Client: A phenylalanine lies exposed on a sheet of the potassium uptake protein KtrA, from an unclassified Spiroplasma. How does my minibinder fit around it?

The target sequence is MAKKKKTFAIIGANNLGISIARELDKKKQLVNLFDINEDKLNLYMDEFEFVEGIIADCTIKRTLEKNGVGQFDSVIVCMGSNINSSLTVTLNLIDLGIDNFLVQTNDDKHKRMLLALGLKETQIIIPNEISGKLIATKSLFDIDVDVQSIDDEYIFVKLDLLEETNFDKTIQDNNLAANKEFTIVQIRRDGKIIIPDEYTMLKEKDLLYIFAKNTIINDLVLKICGVA

The starting binder is SEEEEEEEIEKLIEIIEFLLPILIPIFPNDEDVQEQIELVIQWIQEKQKRGKKPQKAALELILGFLESALKKALENN

A model of the two together, with the target as the first chain:
Amino acid sequence: MAKKKKTFAIIGANNLGISIARELDKKKQLVNLFDINEDKLNLYMDEFEFVEGIIADCTIKRTLEKNGVGQFDSVIVCMGSNINSSLTVTLNLIDLGIDNFLVQTNDDKHKRMLLALGLKETQIIIPNEISGKLIATKSLFDIDVDVQSIDDEYIFVKLDLLEETNFDKTIQDNNLAANKEFTIVQIRRDGKIIIPDEYTMLKEKDLLYIFAKNTIINDLVLKICGVA
Amino acid sequence: SEEEEEEEIEKLIEIIEFLLPILIPIFPNDEDVQEQIELVIQWIQEKQKRGKKPQKAALELILGFLESALKKALENN
């Protein structure tokens, strides 16, 4: 019961900020959406159940303090079209010792400035680059993607080999060869990495790294670990 | 045919290799996703180094996993 909801601060009600707020609202997560423009906030607030609009100028460090921005589980800066404001907010977050934040940008110079401020590349989100790669990939490979088939039906798991009927047999002999429902992609044994094939011998307490469909996970746990 | 299956496998590998770098910036603080990406890369590279191609079924499963993750990212524009 410890982790049922998270809290989010979104700084900037631009198209990305609103899109993020919509997704978090669908997942019933608590969001404070900050923007200096009251009319912009009012335009969208009627559609939200879990998102609260806060009229605030986040380029002012005291405003971030007063609104408890450091108490949120995650902070997202969506001011990419206003580079000066984005940099100022980012600097304020750093000065307040807040390190759990992401910054949106669509500008290479803005990215270089954020890196110079000490942000990690993992803190910098470039939506147009992500979208461009996705669109190019779909177009280049003519991928037919069924929205329902992409739903949350896949899982990645790490399972210890504890069921003794599997010991000292190959992956193939254990009926664990790669198939449509699961694939073992790595084994960790005594601190060493093994990239397996169907002839790889399985040993007691091997740690198996597996991509699988959710529908077979209980059967897989029973087969490998001996207990669900 | 065997030739058609090999072409499909190569196509699947290209798609997967193209998609993996896209996932990194989407999930910048998710150590699990970064580990999963590394695992897929190492798995493909090792199979190719051994002169064996991964099974088509395994590639399709991994692609389905990656596409599910990317669907969530596409909703974020």

Consultant: Every structure and outcome here is a computed prediction, with nothing measured experimentally. Your phenylalanine is target F211, contacted by Q36 and V40 from the binder's second helix and L61, I62 and F65 from its third. Nearby, binder L39 and W43 cover more of the sheet, while binder E35 pairs with target K158, and binder R50 and K52 with target D197.

Client: What happens with L39E and K52H in the binder?

Consultant: This variant scores far below the start and has no reliable pose. Binder L39 rests against target F156, Q186 and Y209, a largely aromatic patch where a charge is probably costly to bury. The histidine also puts the loop's salt bridge to target D197 at risk, so either swap could be responsible.

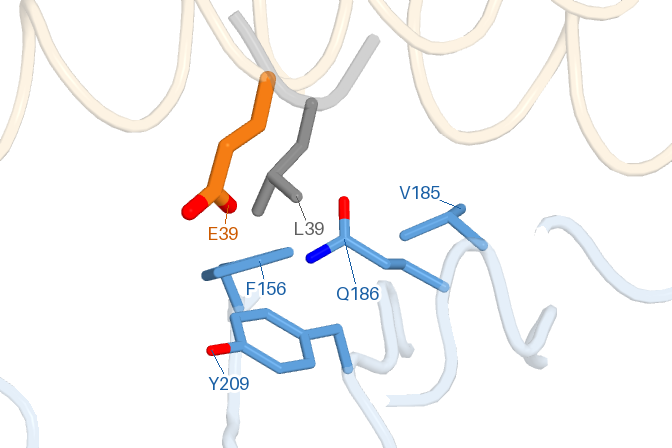
Binder L39E beside target F156, V185, Q186 and Y209, with the old side chain gray, the new one orange and target residues blue. The close-ups each come from a single predicted structure, whose polar contacts are dashed; some don't hold up in repeat predictions, and the text doesn't count them.

Client: And L74W with N77D?

Consultant: That scores about level with the start, which remains the current lead. The pose moves, but binder position 74 makes no lasting contact with either side chain. At the tail, N77 only grazes target S19 and S131, and D77 has no regular partner.

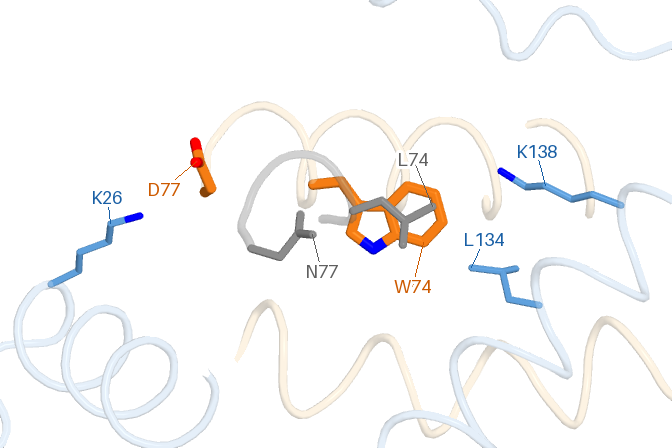
Binder L74W and N77D with target K26, L134 and K138, the old binder overlaid on the new pose.

Client: How about W43R, L61F and E75P together?

Consultant: They score far below the current lead, with no dependable placement. Binder W43 covers target V185, and L61 nestles among target Y154, E181, F182, T183, F211 and A212. Arginine adds charge, phenylalanine may crowd that hollow, and proline can disrupt a helix, but their effects can't be separated.

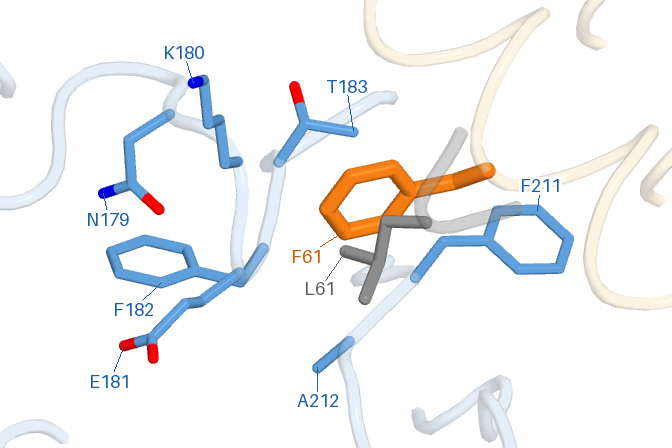
Binder L61F among target N179 to T183, F211 and A212.

Client: What do S68R, A69L and K72R do?

Consultant: The variant scores above the current lead, so all three carry forward. On the binder's third helix, S68 and K72 only brush the target's acidic loop. In a shifted pose, both arginines form salt bridges with target D152, R68 lies against target Y154, and binder L61 reaches target K213. L69 has no steady contact. Charge pairing plausibly helps, though no swap is isolated.

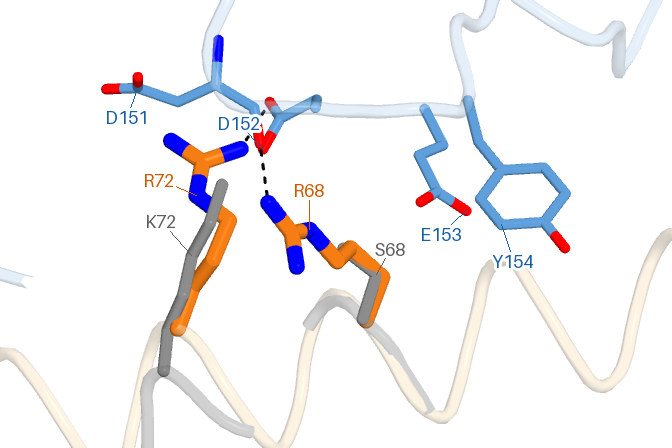
Binder S68R and K72R near target D151 to Y154, the old binder overlaid on the new pose.

Client: Suppose the swaps are L39F and E75Q?

Consultant: The pair scores far below the current lead, and its pose is uncertain. Binder E75 has no stable hold on the target, so suspicion falls on position 39, where a rigid ring may fit poorly against target F156 and Y209.

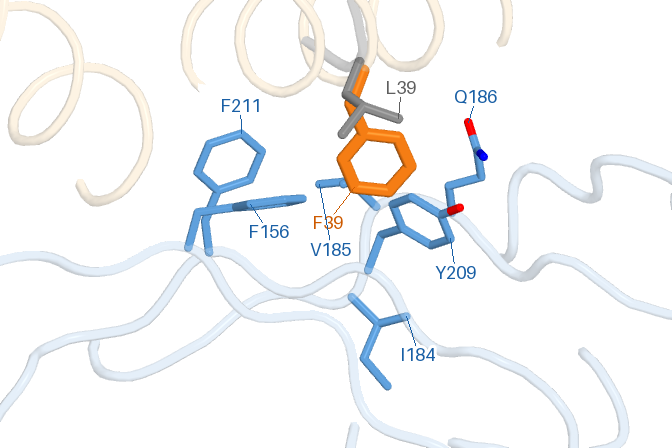
Binder L39F near target F156, V185, Q186 and Y209, the variant overlaid on the earlier pose.

Client: What about W43R with L61M?

Consultant: This scores far below the current lead, without a trustworthy pose. Arginine replaces a broad ring over target V185 with a charged chain, while methionine puts a flexible chain in the hollow by target F211. Both could weaken nonpolar packing.

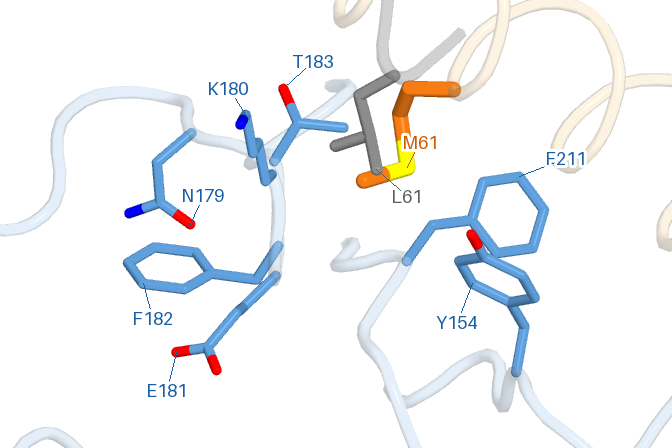
Binder L61M among target Y154, N179 to T183 and F211.

Client: How do L39Q and V40T fare?

Consultant: They score far below the current lead, and no convincing complex emerges. Binder L39 and V40 normally cover target F156, Y209 and F211. The replacements are similar in size but polar, and those rings probably offer little compensation for lost hydrogen bonds to water.

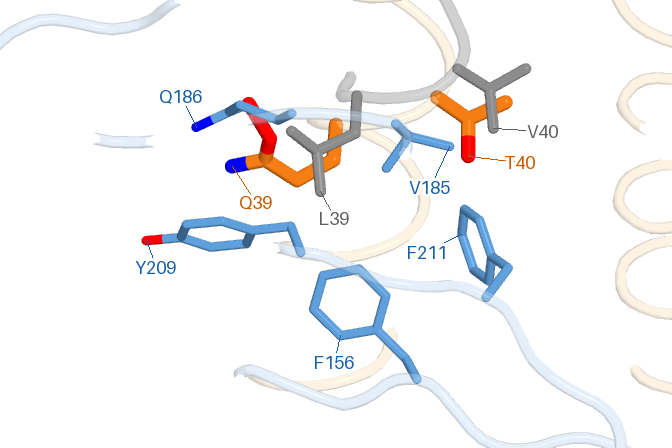
Binder L39Q and V40T facing target F156, V185, Q186, Y209 and F211.

Client: And L61M paired with E60D?

Consultant: That variant scores below the current lead. Binder M61 keeps most of leucine's neighbors but loses target T183, and D60 gives up a faint touch on target K180. A new salt bridge from binder R68 to target E153 doesn't make up the difference. Since methionine retains a pose here, W43R likely contributes to the larger drop when those two are combined.

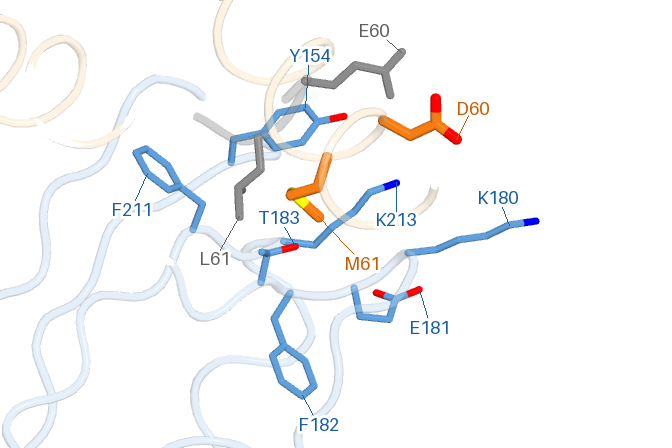
Binder E60D and L61M near target Y154, K180 to T183, F211 and K213.

Client: Where does L39F with A57L land?

Consultant: It scores far below the current lead, with no clear docking position. Binder A57 sits against target loop residues N179 and K180, where leucine might be too bulky. Still, L39F now accompanies a large drop with different partners, which points toward the ring.

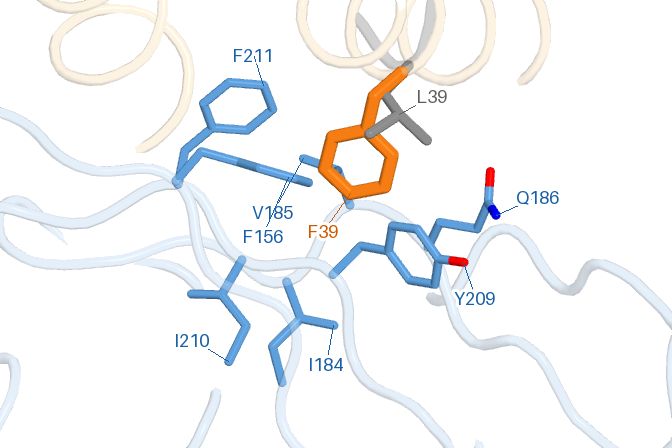
Binder L39F near target F156, Q186, Y209 and F211, the variant overlaid on the earlier pose.

Client: What follows from D32P and V40E?

Consultant: Together they score far below the current lead and leave the pose unresolved. Binder D32 has no steady target partner here, but proline may distort the second helix. V40E puts a charge where valine meets target F211. Either could do the damage.

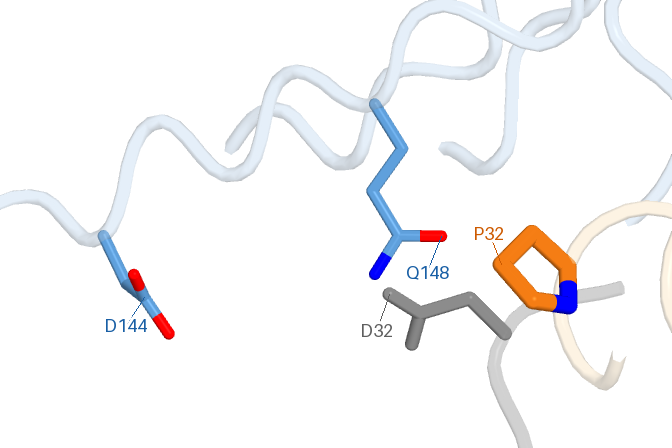
Binder D32P near target D144 and Q148.

Client: How about L39V and K47Y?

Consultant: This variant scores above the current lead and replaces it. Binder V39 still touches target F156 and Y209, and trades Q186 for V185. Binder Y47 keeps lysine's hydrogen bond to the backbone of target P196 and adds packing against I195. Elsewhere, binder E35 and Q42 gain hydrogen bonds to target Q148 and Q186 respectively, while binder L61 loses target A212. The compact valine, the added ring or both may improve the fit.

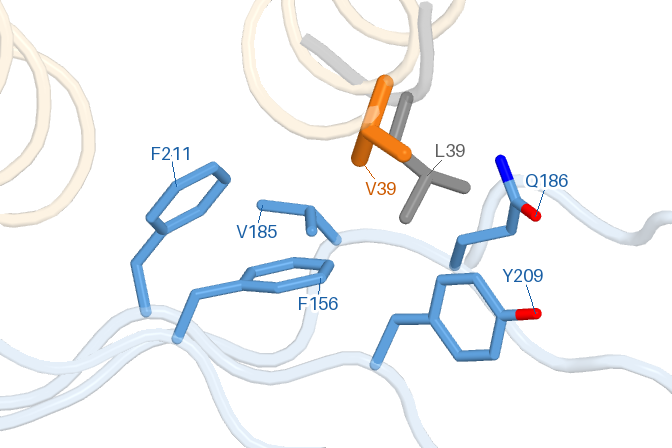
Binder L39V beside target F156, V185, Q186, Y209 and F211.

Client: What do you expect from E35Y and V39R?

Consultant: They score far below the current lead, with no credible pose. E35Y removes the charge that pairs with target K158, and V39R brings a long, charged chain to target F156, V185 and Y209. Both look chemically mismatched.

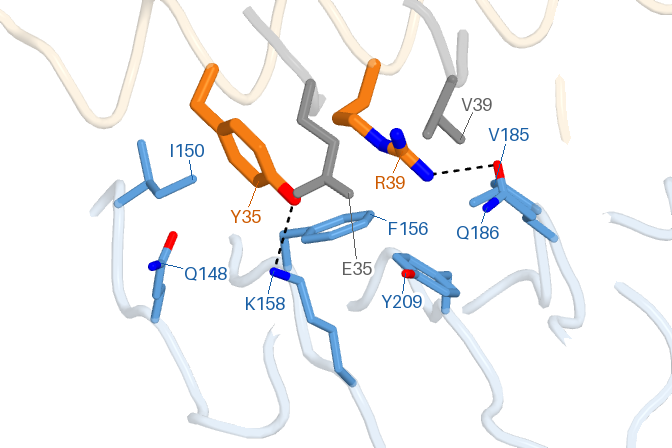
Binder E35Y and V39R near target Q148, F156, K158, V185 and Y209.

Client: And D32E, V39Y and E75K?

Consultant: The combination scores below the current lead. Binder Y39 reaches target F156 and Y209 but loses V185, and the pose shifts. Binder positions 32, 35 and 36 all lose target Q148, E35 loses its bridge to target K158, and position 75 stays unengaged. A ring can evidently be accommodated at 39, but perhaps only by displacing its neighbors.

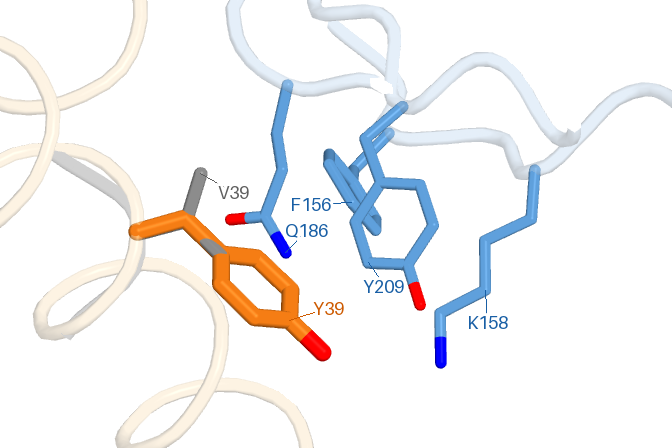
Binder V39Y near target F156, K158, Q186 and Y209, the old binder overlaid on the new pose.

Client: What happens with D32N and Q42I?

Consultant: They score about the same as the current lead, and neither is kept. Binder N32 touches target Q148 as aspartate does. Position 42 exchanges a hydrogen bond to target Q186 for nonpolar contact with I195, possibly an even trade.

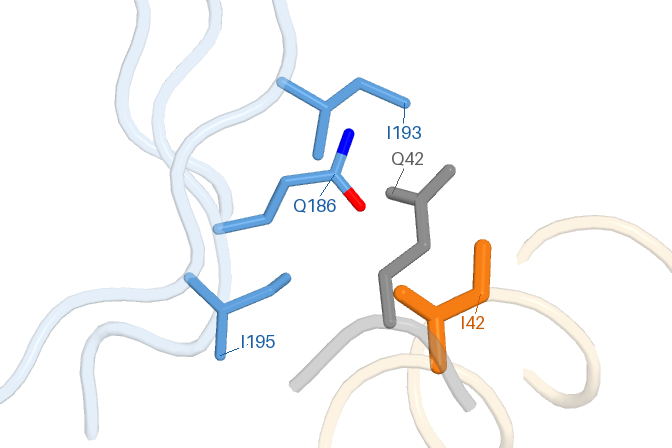
Binder Q42I near target Q186, I193 and I195.

Client: And D32K with A57D?

Consultant: That pair scores above the current lead, and both swaps stay. Binder position 32 leaves target Q148 for a salt bridge with D144, while D57 keeps target N179 and adds K180. Complementary charges may explain the gain, although D57 shows no salt bridge and neither swap is isolated. The variant gives up binder E35's hydrogen bond to target Q148 and binder K52's bridge to target D197.

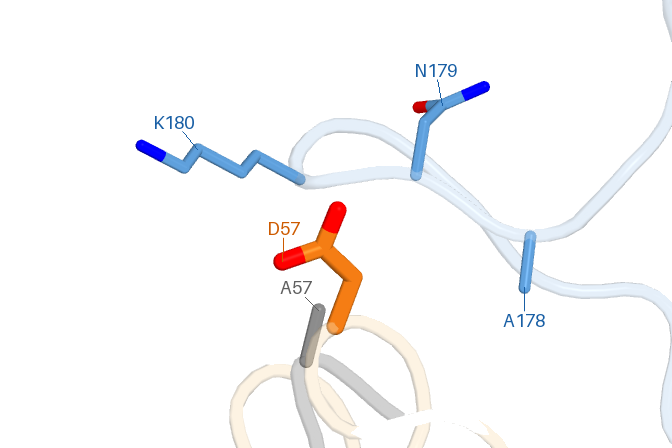
Binder A57D beside target A178, N179 and K180.

Client: How do P28A and L61V compare?

Consultant: They score below the current lead. Binder loop position 28 has no steady contact either way. V61 loses target E181 and K213 while picking up K180, so the shorter chain may fill the hollow less well. Gains elsewhere, including binder K52's restored bridge to target D197, don't compensate.

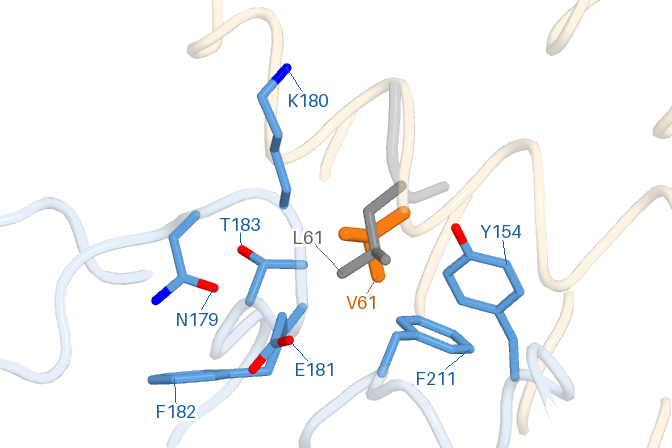
Binder L61V among target Y154, N179 to T183 and F211.

Client: What about W43F and R68K?

Consultant: This variant scores roughly even with the current lead and isn't adopted. Binder F43 covers target V185 and I195 as tryptophan does, suggesting that a smaller ring suffices. Binder K68 trades the salt bridge with target D152 for a hydrogen bond to the backbone of target Y154.

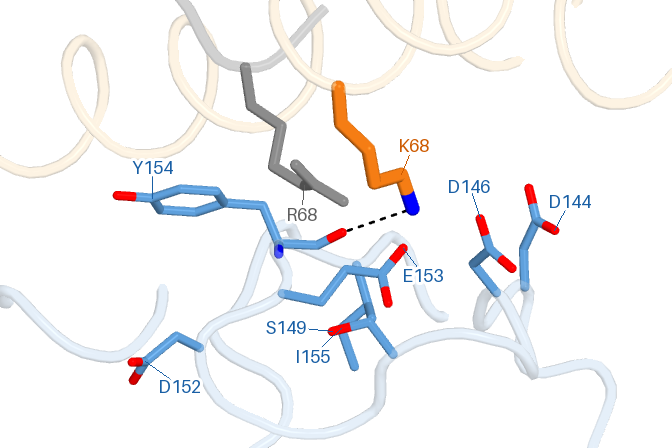
Binder R68K near target D152, E153, Y154 and I155.

Client: Which design comes out best overall?

Consultant: The one carrying D32K, L39V, K47Y, A57D, S68R, A69L and K72R. It scores far above the start, and its interface is predicted with confidence.

Its sequence is SEEEEEEEIEKLIEIIEFLLPILIPIFPNDEKVQEQIEVVIQWIQEYQKRGKKPQKDALELILGFLERLLKRALENN

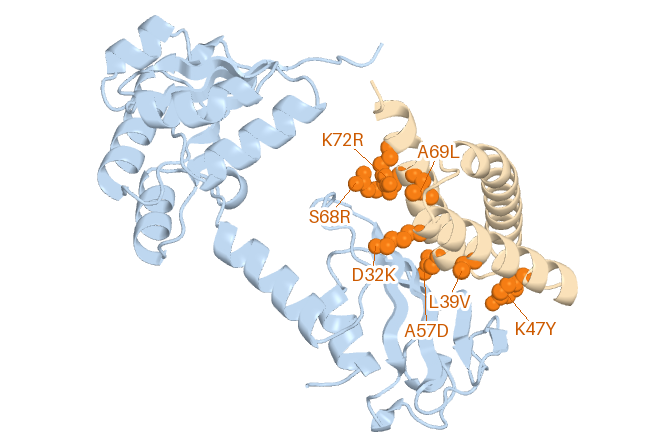
The whole final complex, with the target pale blue, the binder pale orange and side chains that differ from the start as orange spheres.

Client: So what does this target want from a binder?

Consultant: The predictions favor a nonpolar center, with binder V39, V40, L61, I62 and F65 covering target Y154, F156, Y209 and F211. Position 39 suits a compact aliphatic chain, valine or leucine. At 61, leucine appears preferable to methionine, valine or phenylalanine. Rings at binder 43 and 47 suit the surface around target V185 and I195, with either tryptophan or phenylalanine at 43.

Around the rim, they favor matched charges: binder K32 with target D144, binder E35 with target K158, binder R68 with target D152, and perhaps binder D57 near target K180. Binder positions 42 and 68 seem to tolerate alternatives, as does the tail.

Because the swaps come in groups, each preference is an inference. With that caution, the predictions argue against charged, polar or aromatic side chains at 39, polar or charged ones at 40, arginine at 43, and proline within the helices.